# Reshaping a minibinder for phosphodiesterase subunit delta

The target is the probable cGMP 3',5'-cyclic phosphodiesterase subunit delta from Drosophila mojavensis.

Target sequence: MGSDDLSAGDKIQKGFQINYMILRDADTGKVIWQENKDFSAPDVEHEARVPVKILDMRAVSREINFSTIESMENFRLDQKVLFKGRIMEEWFFEMGFVGANTTNTWQSTIEAAPESQMMPAKVLNGNVTIQTSFYDNEILITKSVVRLYYI

Starting minibinder, 74 residues: QDEYDGGLEMDVYGRREEDELDPEKQRLVLEEFREAIAELRRRLEEAGGRSPRLRRRLRRVSRNYEFLKEYFAQ

Structure prediction before any mutation:
Amino acid sequence: MGSDDLSAGDKIQKGFQINYMILRDADTGKVIWQENKDFSAPDVEHEARVPVKILDMRAVSREINFSTIESMENFRLDQKVLFKGRIMEEWFFEMGFVGANTTNTWQSTIEAAPESQMMPAKVLNGNVTIQTSFYDNEILITKSVVRLYYI
Amino acid sequence: QDEYDGGLEMDVYGRREEDELDPEKQRLVLEEFREAIAELRRRLEEAGGRSPRLRRRLRRVSRNYEFLKEYFAQ
Repeated sequence: MGSDDLSAGDKIQKGFQINYMILRDADTGKVIWQENKDFSAPDVEHEARVPVKILDMRAVSREINFSTIESMENFRLDQKVLFKGRIMEEWFFEMGFVGANTTNTWQSTIEAAPESQMMPAKVLNGNVTIQTSFYDNEILITKSVVRLYYI
Repeated sequence: QDEYDGGLEMDVYGRREEDELDPEKQRLVLEEFREAIAELRRRLEEAGGRSPRLRRRLRRVSRNYEFLKEYFAQ
């Protein structure tokens, strides 16, 4: 099949993958959860089964390790957190320039909201999806979905 | 290089509950949300309505409260 409609985003996507993701207690650095899989892969609902003890932490450090063949001028994420399909939160992260043929580590710190402003984990469990749109500036690279469980 | 957005607080972690969410606990959780909403409204009024951060937080917590009410009503 001819590929005369291959977008700039499709070209980047072909060379892009997440190698692993780690969540750590931001205060101690202790690894709480790690998965070595490509959470950016489309067309499948990924599952993240995180230890419930993560809920006791003031803040979590998220580490994403990814590789890319194509350079990107402004790599960024738009993450929509959905409860039963409706938006609970929306997060934006920007990394900026990413060189071609590199493997990179991206760390973000995420603070817990006050407890009285958080829904019970038992209500959230299995009812939350995180839809991530990966961009280079305004060029959509890929879109993925992760369903969250507390174990 | 770490990137931190200081205005971002996350509800997605949820709050830990060790016991079953029976009707009594459901009412208590909803009451806590109502109290949090009332407190955020007081703080916003004290700021003369001129705090975009408090407005955003109030909007978010109020929306989550309605989701929770709907969930418990099923």

Every structure here is computed, and each outcome reflects a prediction about the interface rather than a measured affinity.

## The binder's long loop and its helices

What happens with Arg15→Val and Glu70→Arg in the binder? Arg15, in the long loop, lies against the target's Glu115, Met118 and Met119 and hydrogen-bonds to the backbone there. Glu70, in the second helix, forms a salt bridge with target Arg86.

Predicted binding is sharply reduced, and no reliable bound structure emerges. Valine probably lacks arginine's reach, while Arg70 would face a like charge.

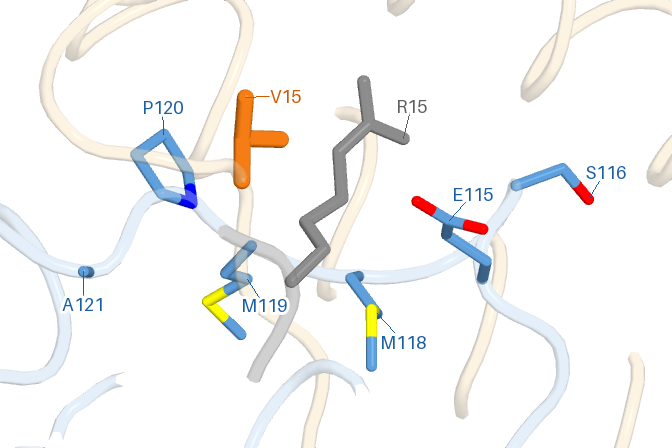
Arg15→Val near target Glu115, Met118 and Met119, with the old side chain gray, the new one orange and target residues blue. Throughout, dashed lines are the polar contacts of just the one model drawn; a bond that most other predictions lack is treated as absent in the text.

How about Tyr13→Thr with Glu70→Lys? Tyr13 rests on the target's Ile54, Leu55, Val60 and Ala112, and Glu70 pairs with target Arg86.

Computed binding goes far down, again without a trustworthy pose. Charge reversal at position 70 is a shared suspect, though threonine may also be too small for the hydrophobic patch.

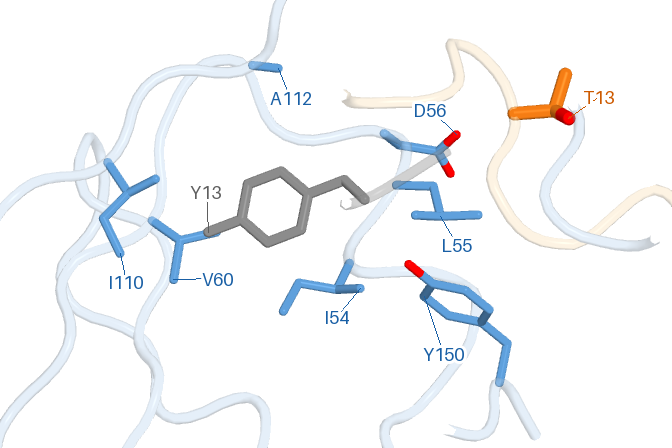
Tyr13→Thr, overlaid on the earlier pose, beside target Ile54, Val60 and Ala112.

What do Asp11→Val and Glu32→Tyr do? Asp11 hydrogen-bonds through its backbone to target Glu89, putting like charges close together. Glu32, in the first helix, grazes target Ser116.

The variant is a poorer predicted binder. Val11 touches Glu89 without that bond, Tyr32 stays marginal, and binder Arg15 loses its bond to target Glu115. Removing the repulsion apparently does not make up for these losses.

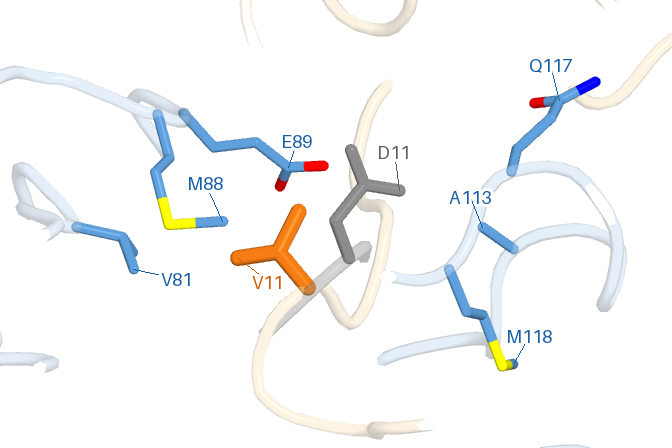
Asp11→Val beside target Met88, Glu89 and Met118.

What about Glu18→Leu and Phe67→Leu? The loop's Glu18 hardly reaches target Lys122, whereas Phe67, in the second helix, covers the target's Phe83, Arg86, Ile87 and Met88.

Predicted binding is greatly reduced, and the binder cannot be placed with confidence. Losing the well-seated aromatic ring seems the likelier cause.

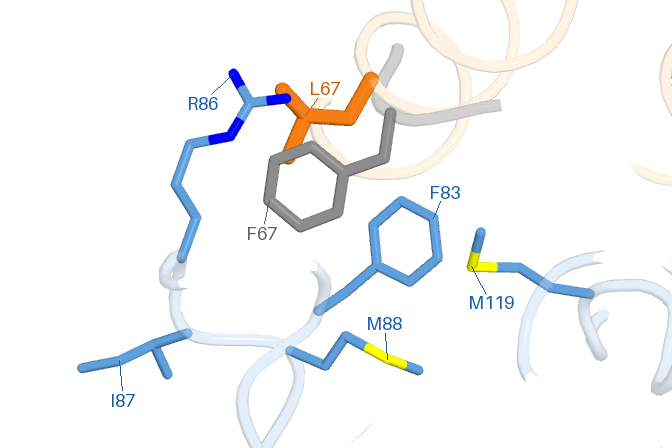
Phe67→Leu, overlaid on the earlier pose, near target Phe83, Arg86 and Ile87.

How does the binder respond to Tyr13→Met and Ala36→Ser? Tyr13 occupies the hydrophobic patch around target Val60, while Ala36, in the first helix, skims target Ser116 and Gln117.

Predicted binding is improved, and this becomes the working design. Met13 keeps contact with target Val60 and Ala112, Ser36 hydrogen-bonds to Ser116, and binder Arg57 gains a bond to Gln117. The small hydroxyl plausibly suits this polar spot, although flexible methionine may contribute too.

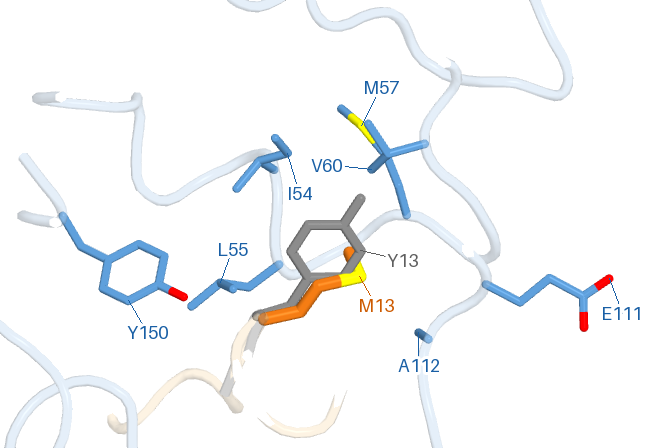
Tyr13→Met among target Ile54, Val60 and Ala112.

What follows from Asp11→Thr and Phe67→Tyr? Asp11 still sits by the target's acidic Glu89, and Phe67 lies on the surface around target Phe83 and Ile87.

Computed binding goes up, so both replacements are carried forward. Thr11 keeps the backbone bond to Glu89, adds a side-chain bond and touches target Met118. Tyr67 hydrogen-bonds to the backbone of Ile87. Either hydroxyl could help, and threonine also removes a likely repulsion.

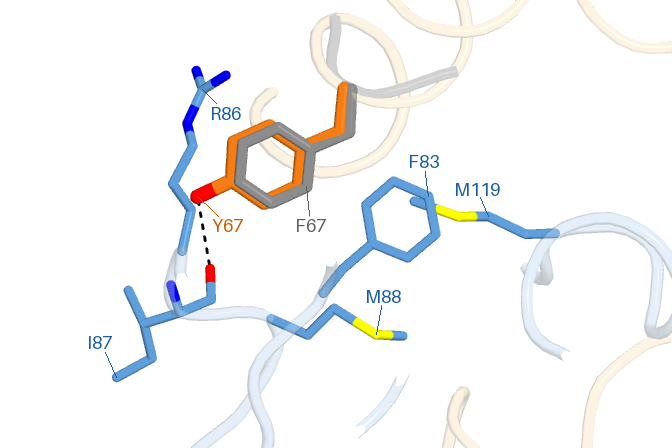
Phe67→Tyr against target Phe83, Arg86, Ile87 and Met119.

## The loop around position 13 and the flanking contacts

What comes of Met13→Leu with Gly14→Ile? In the working design, Met13 touches target Ile54 and Ala112, while Gly14 lightly brushes target Leu55, Met118, Met119 and Leu124.

The pair is predicted to destabilize the complex severely. Leu13 shifts onto Met118, Met119 and Leu124, and binder Val12 leaves target Val81 and Trp91. The loop's shape may depend on glycine's small size and flexibility.

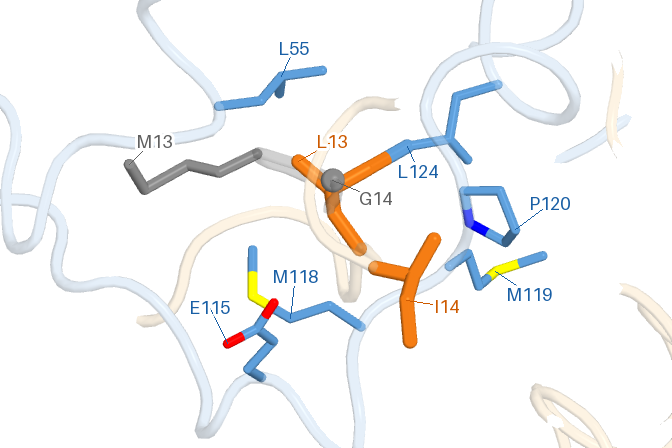
Met13→Leu and Gly14→Ile near target Leu55, Met118 and Leu124, with the old binder overlaid on the new pose.

Do Glu20→Gln and Glu32→Ile make a difference? These glutamates only graze the target, at Lys122 and Ser116 respectively.

The result is a far poorer predicted binder. Gln20 stays peripheral and Ile32 settles against Ser116, but binder Arg15 and Arg16 lose hydrogen bonds to the target's backbone. Contacts at the replaced positions do not explain so large a drop.

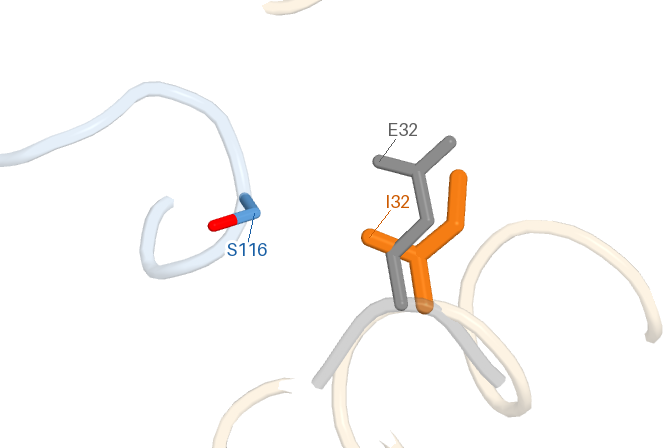
Glu32→Ile next to target Ser116.

What about Asp19→Trp and Arg63→Phe? Asp19 just reaches target Lys122. Arg63, in the second helix, hydrogen-bonds to the backbone of target Ile87 and Met88.

Computed binding goes down steeply. Trp19 meets target Pro120 and Val123, while binder Leu21 and Val29 lose touch with that proline. Phe63 lies against target Phe83 and Arg86. Tryptophan may crowd its neighbors, and phenylalanine cannot supply arginine's hydrogen bonds.

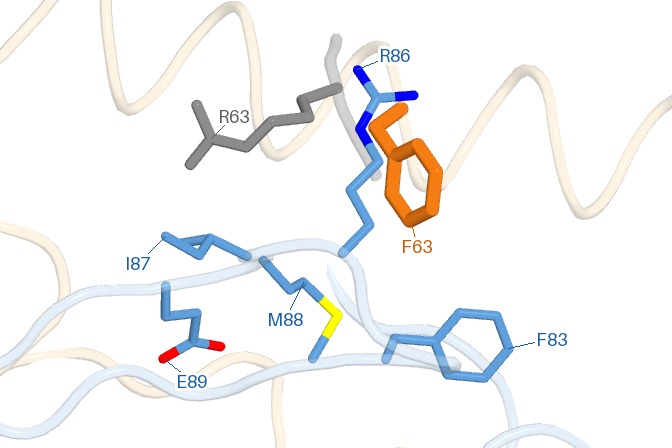
Arg63→Phe near target Phe83, Arg86, Ile87 and Met88.

How do Met10→Tyr and Met13→Tyr fare? Met10, in the binder's strand, rests on target Trp91 and Ile110 and pairs with the backbone of target Glu111 and Ala113. Met13 contacts target Ile54 and Ala112.

Predicted binding is reduced. Yet Tyr10 retains the strand's contacts, and Tyr13 adds hydrogen bonds to target Val60 and Tyr150. The contacts offer no clear explanation for this round.

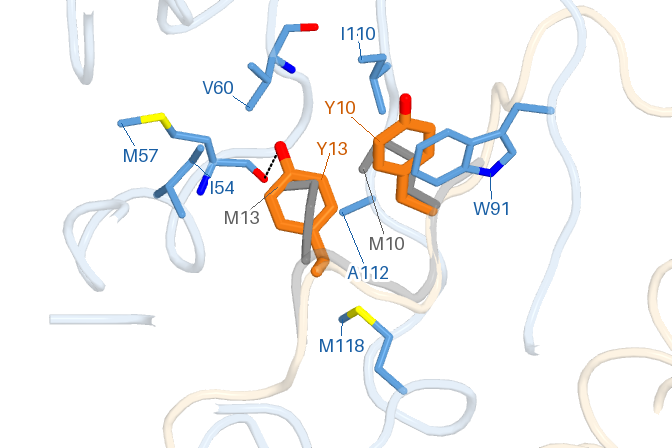
Met10→Tyr and Met13→Tyr among target Ile54, Val60, Trp91 and Ile110.

## The surfaces around target Arg86, Glu89 and Asp56

What is the effect of Gly14→Ala and Tyr67→Arg? Gly14 makes only glancing contacts, while Tyr67 covers the target's Phe83, Arg86, Ile87 and Met119.

Predicted binding is heavily reduced. Ala14 presses on target Leu55, Ala121 and Tyr150. Arg67 gives up the bond to Ile87 and brings a positive charge beside Arg86. Repulsion in the helix and crowding in the loop are both plausible.

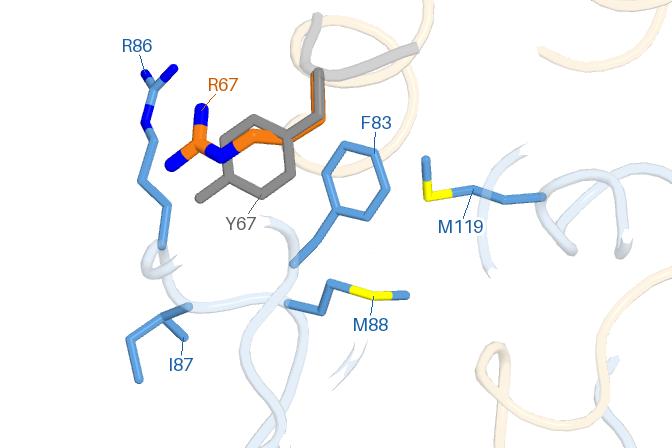
Tyr67→Arg beside target Phe83 and Arg86.

What changes with Gln1→Leu and Thr11→Val? Gln1 scarcely meets target Phe92, and Thr11 bonds to target Glu89 through both backbone and side chain.

Computed binding goes down. Leu1 finds no lasting partner, and Val11 touches target Met88 and Glu89, keeping the backbone bond but not the side-chain one. Valine resembles threonine with a methyl in place of the hydroxyl, which suggests that the hydroxyl matters.

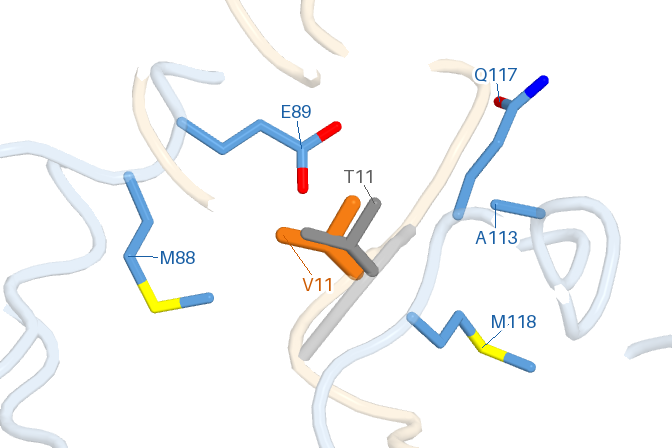
Thr11→Val near target Met88, Glu89 and Met118.

Where do Val29→Ile and Tyr67→Phe lead? Val29, in the first helix, leans on target Pro120, and Tyr67 bonds to the backbone of target Ile87.

Predicted binding is essentially unchanged, and the working design stays as it is. Ile29 only grazes Pro120, while Phe67 covers much the same surface as tyrosine without the hydrogen bond. The ring therefore seems more important here than its hydroxyl.

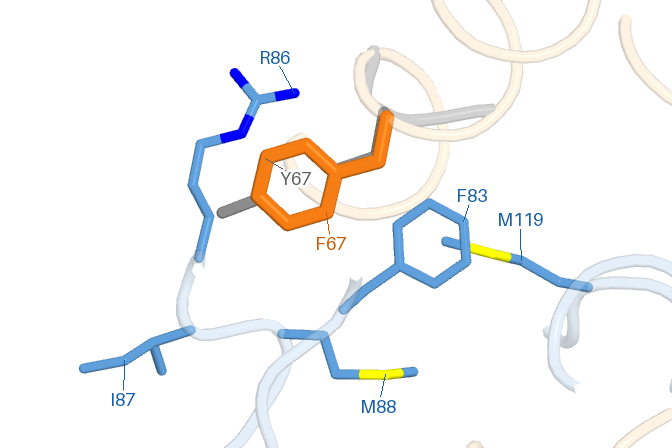
Tyr67→Phe against target Phe83, Ile87 and Met88.

And Met13→Ile with Arg16→Asn? Met13 touches target Ile54 and Ala112. Arg16 bonds to the backbone of target Val52, lies along target Leu55 and forms a salt bridge with target Asp56.

This round gives a poorer predicted binder. Ile13 makes only faint contacts, Asn16 trades the salt bridge for a hydrogen bond, and the binder's strand loses contacts. Both positions may need a longer reach.

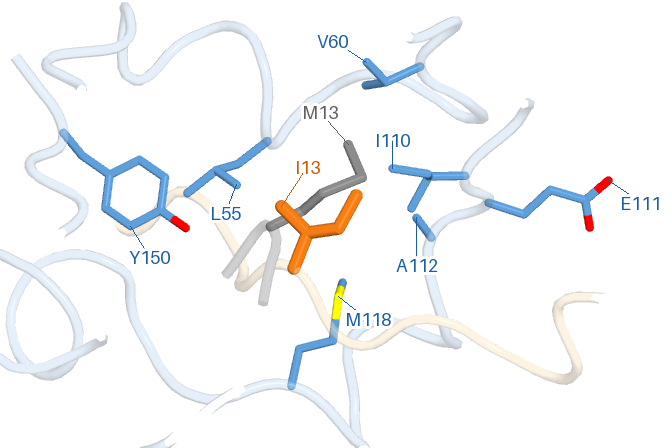
Met13→Ile near target Leu55, Val60, Ala112 and Tyr150.

## Along the target's Ala113–Lys122 stretch and beside Phe83

What do Asp19→Gly and Val29→Ile bring? Asp19 sits at the fringe of target Lys122, and Val29 rests on target Pro120.

Together they are predicted to stabilize the complex, and both enter the working design. Gly19 hydrogen-bonds through its backbone to Lys122, Ile29 only skims Pro120, and binder Glu32 and Asn64 gain contact with target Ser116 and Met88, respectively. Since Ile29 also appeared in a neutral round, glycine's flexibility is the likelier explanation, though it is not tested alone.

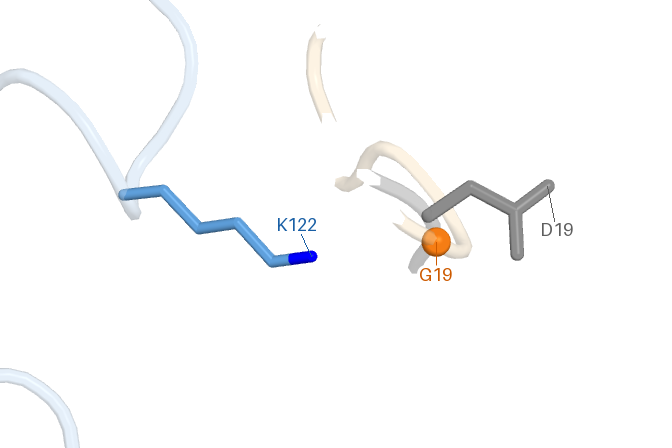
Asp19→Gly beside target Lys122.

How do Glu9→Leu and Arg16→Tyr play out? The strand's Glu9 touches target Ala113, and Arg16 ties the loop to target Val52, Leu55 and Asp56.

Computed binding goes far down, leaving no dependable model of the complex. Tyrosine cannot form the salt bridge to Asp56, a possible cause that also fits the asparagine result.

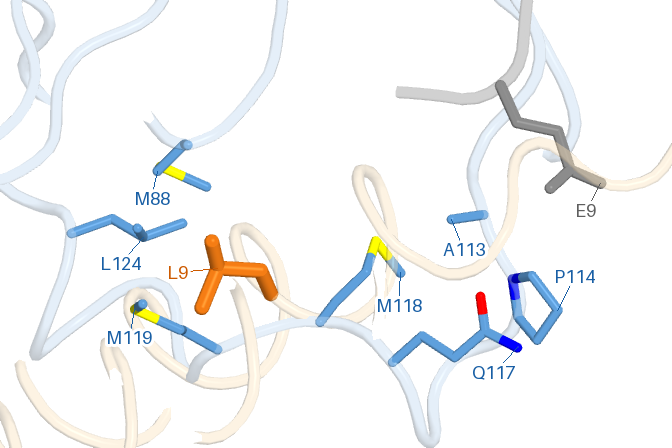
Glu9→Leu, overlaid on the earlier pose, near target Ala113, Pro114 and Gln117.

What happens with Phe33→Ile and Tyr67→Trp? Phe33, in the first helix, lies on target Gln117 and Met118. Tyr67 sits against target Phe83 and bonds to target Ile87.

The variant is a much poorer predicted binder. Ile33 hardly reaches the target, while Trp67 keeps the packing but lacks the hydrogen bond. Because Phe67 managed without that bond, the lost ring at 33 or tryptophan's bulk seems more likely responsible.

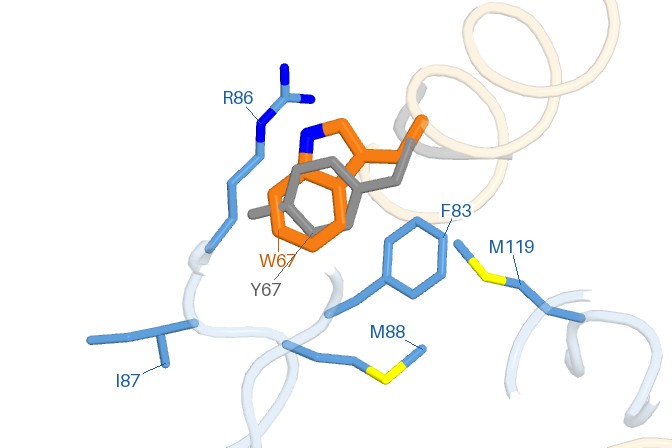
Tyr67→Trp against target Phe83, Arg86, Met88 and Met119.

What about Leu40→Lys and Tyr67→Ala? Leu40, in the first helix, brushes target Gln117, and Tyr67 spans the target's Phe83, Arg86, Ile87 and Met119.

Predicted binding is strongly reduced. Lys40 remains marginal, Ala67 no longer reaches Ile87 or Met119, and binder Arg60 loses its salt bridge to target Glu89. Alanine probably leaves too much surface uncovered, though the new lysine may share the blame.

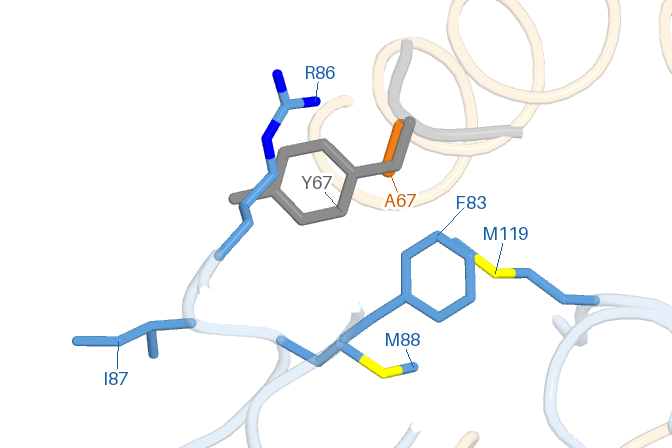
Tyr67→Ala near target Phe83, Arg86 and Ile87.

## What this target wants from a binder

The best design carries Asp11→Thr, Tyr13→Met, Asp19→Gly, Val29→Ile, Ala36→Ser and Phe67→Tyr. It is a far better predicted binder than the start, with a confidently modelled interface.

Final sequence: QDEYDGGLEMTVMGRREEGELDPEKQRLILEEFRESIAELRRRLEEAGGRSPRLRRRLRRVSRNYEYLKEYFAQ

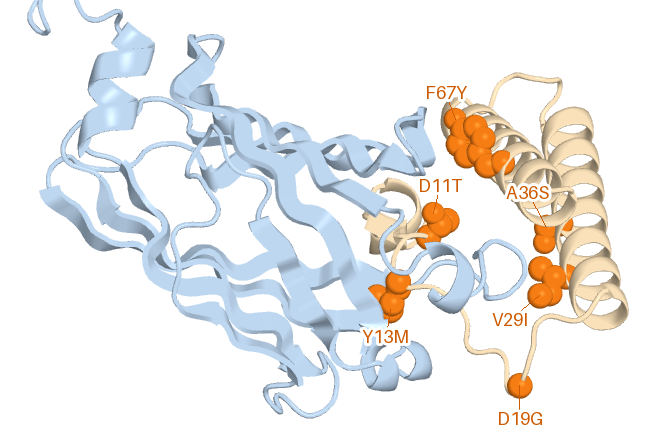
The final complex, with the target pale blue, the binder pale orange and side chains that differ from the start as orange spheres.

Every round pairs two replacements, so preferences at single positions are inferences. The predictions favor a binder strand paired with the backbone of target Glu111 and Ala113, with hydrophobic Met10 and Val12 against target Trp91. In the loop, they favor a small, neutral hydroxyl at 11 for target Glu89, a flexible hydrophobic side chain at 13, and glycine at 14 and 19. Long arginines suit positions 15 and 16, reaching the backbone of target Glu115 and the charge of target Asp56.

On the helices, the favored pattern is an aromatic ring at 33, serine at 36 for target Ser116, and arginine at 63 for the backbone of target Ile87 and Met88. Tyrosine or phenylalanine at 67 covers the patch around target Phe83, while an acid at 70 complements target Arg86.

The predictions argue against valine at 11, side chains at 14, replacing the loop arginines at 15 and 16, shrinking the rings at 33 or 67, tryptophan at 67, and positive charge at 67 or 70 facing the target's Arg86.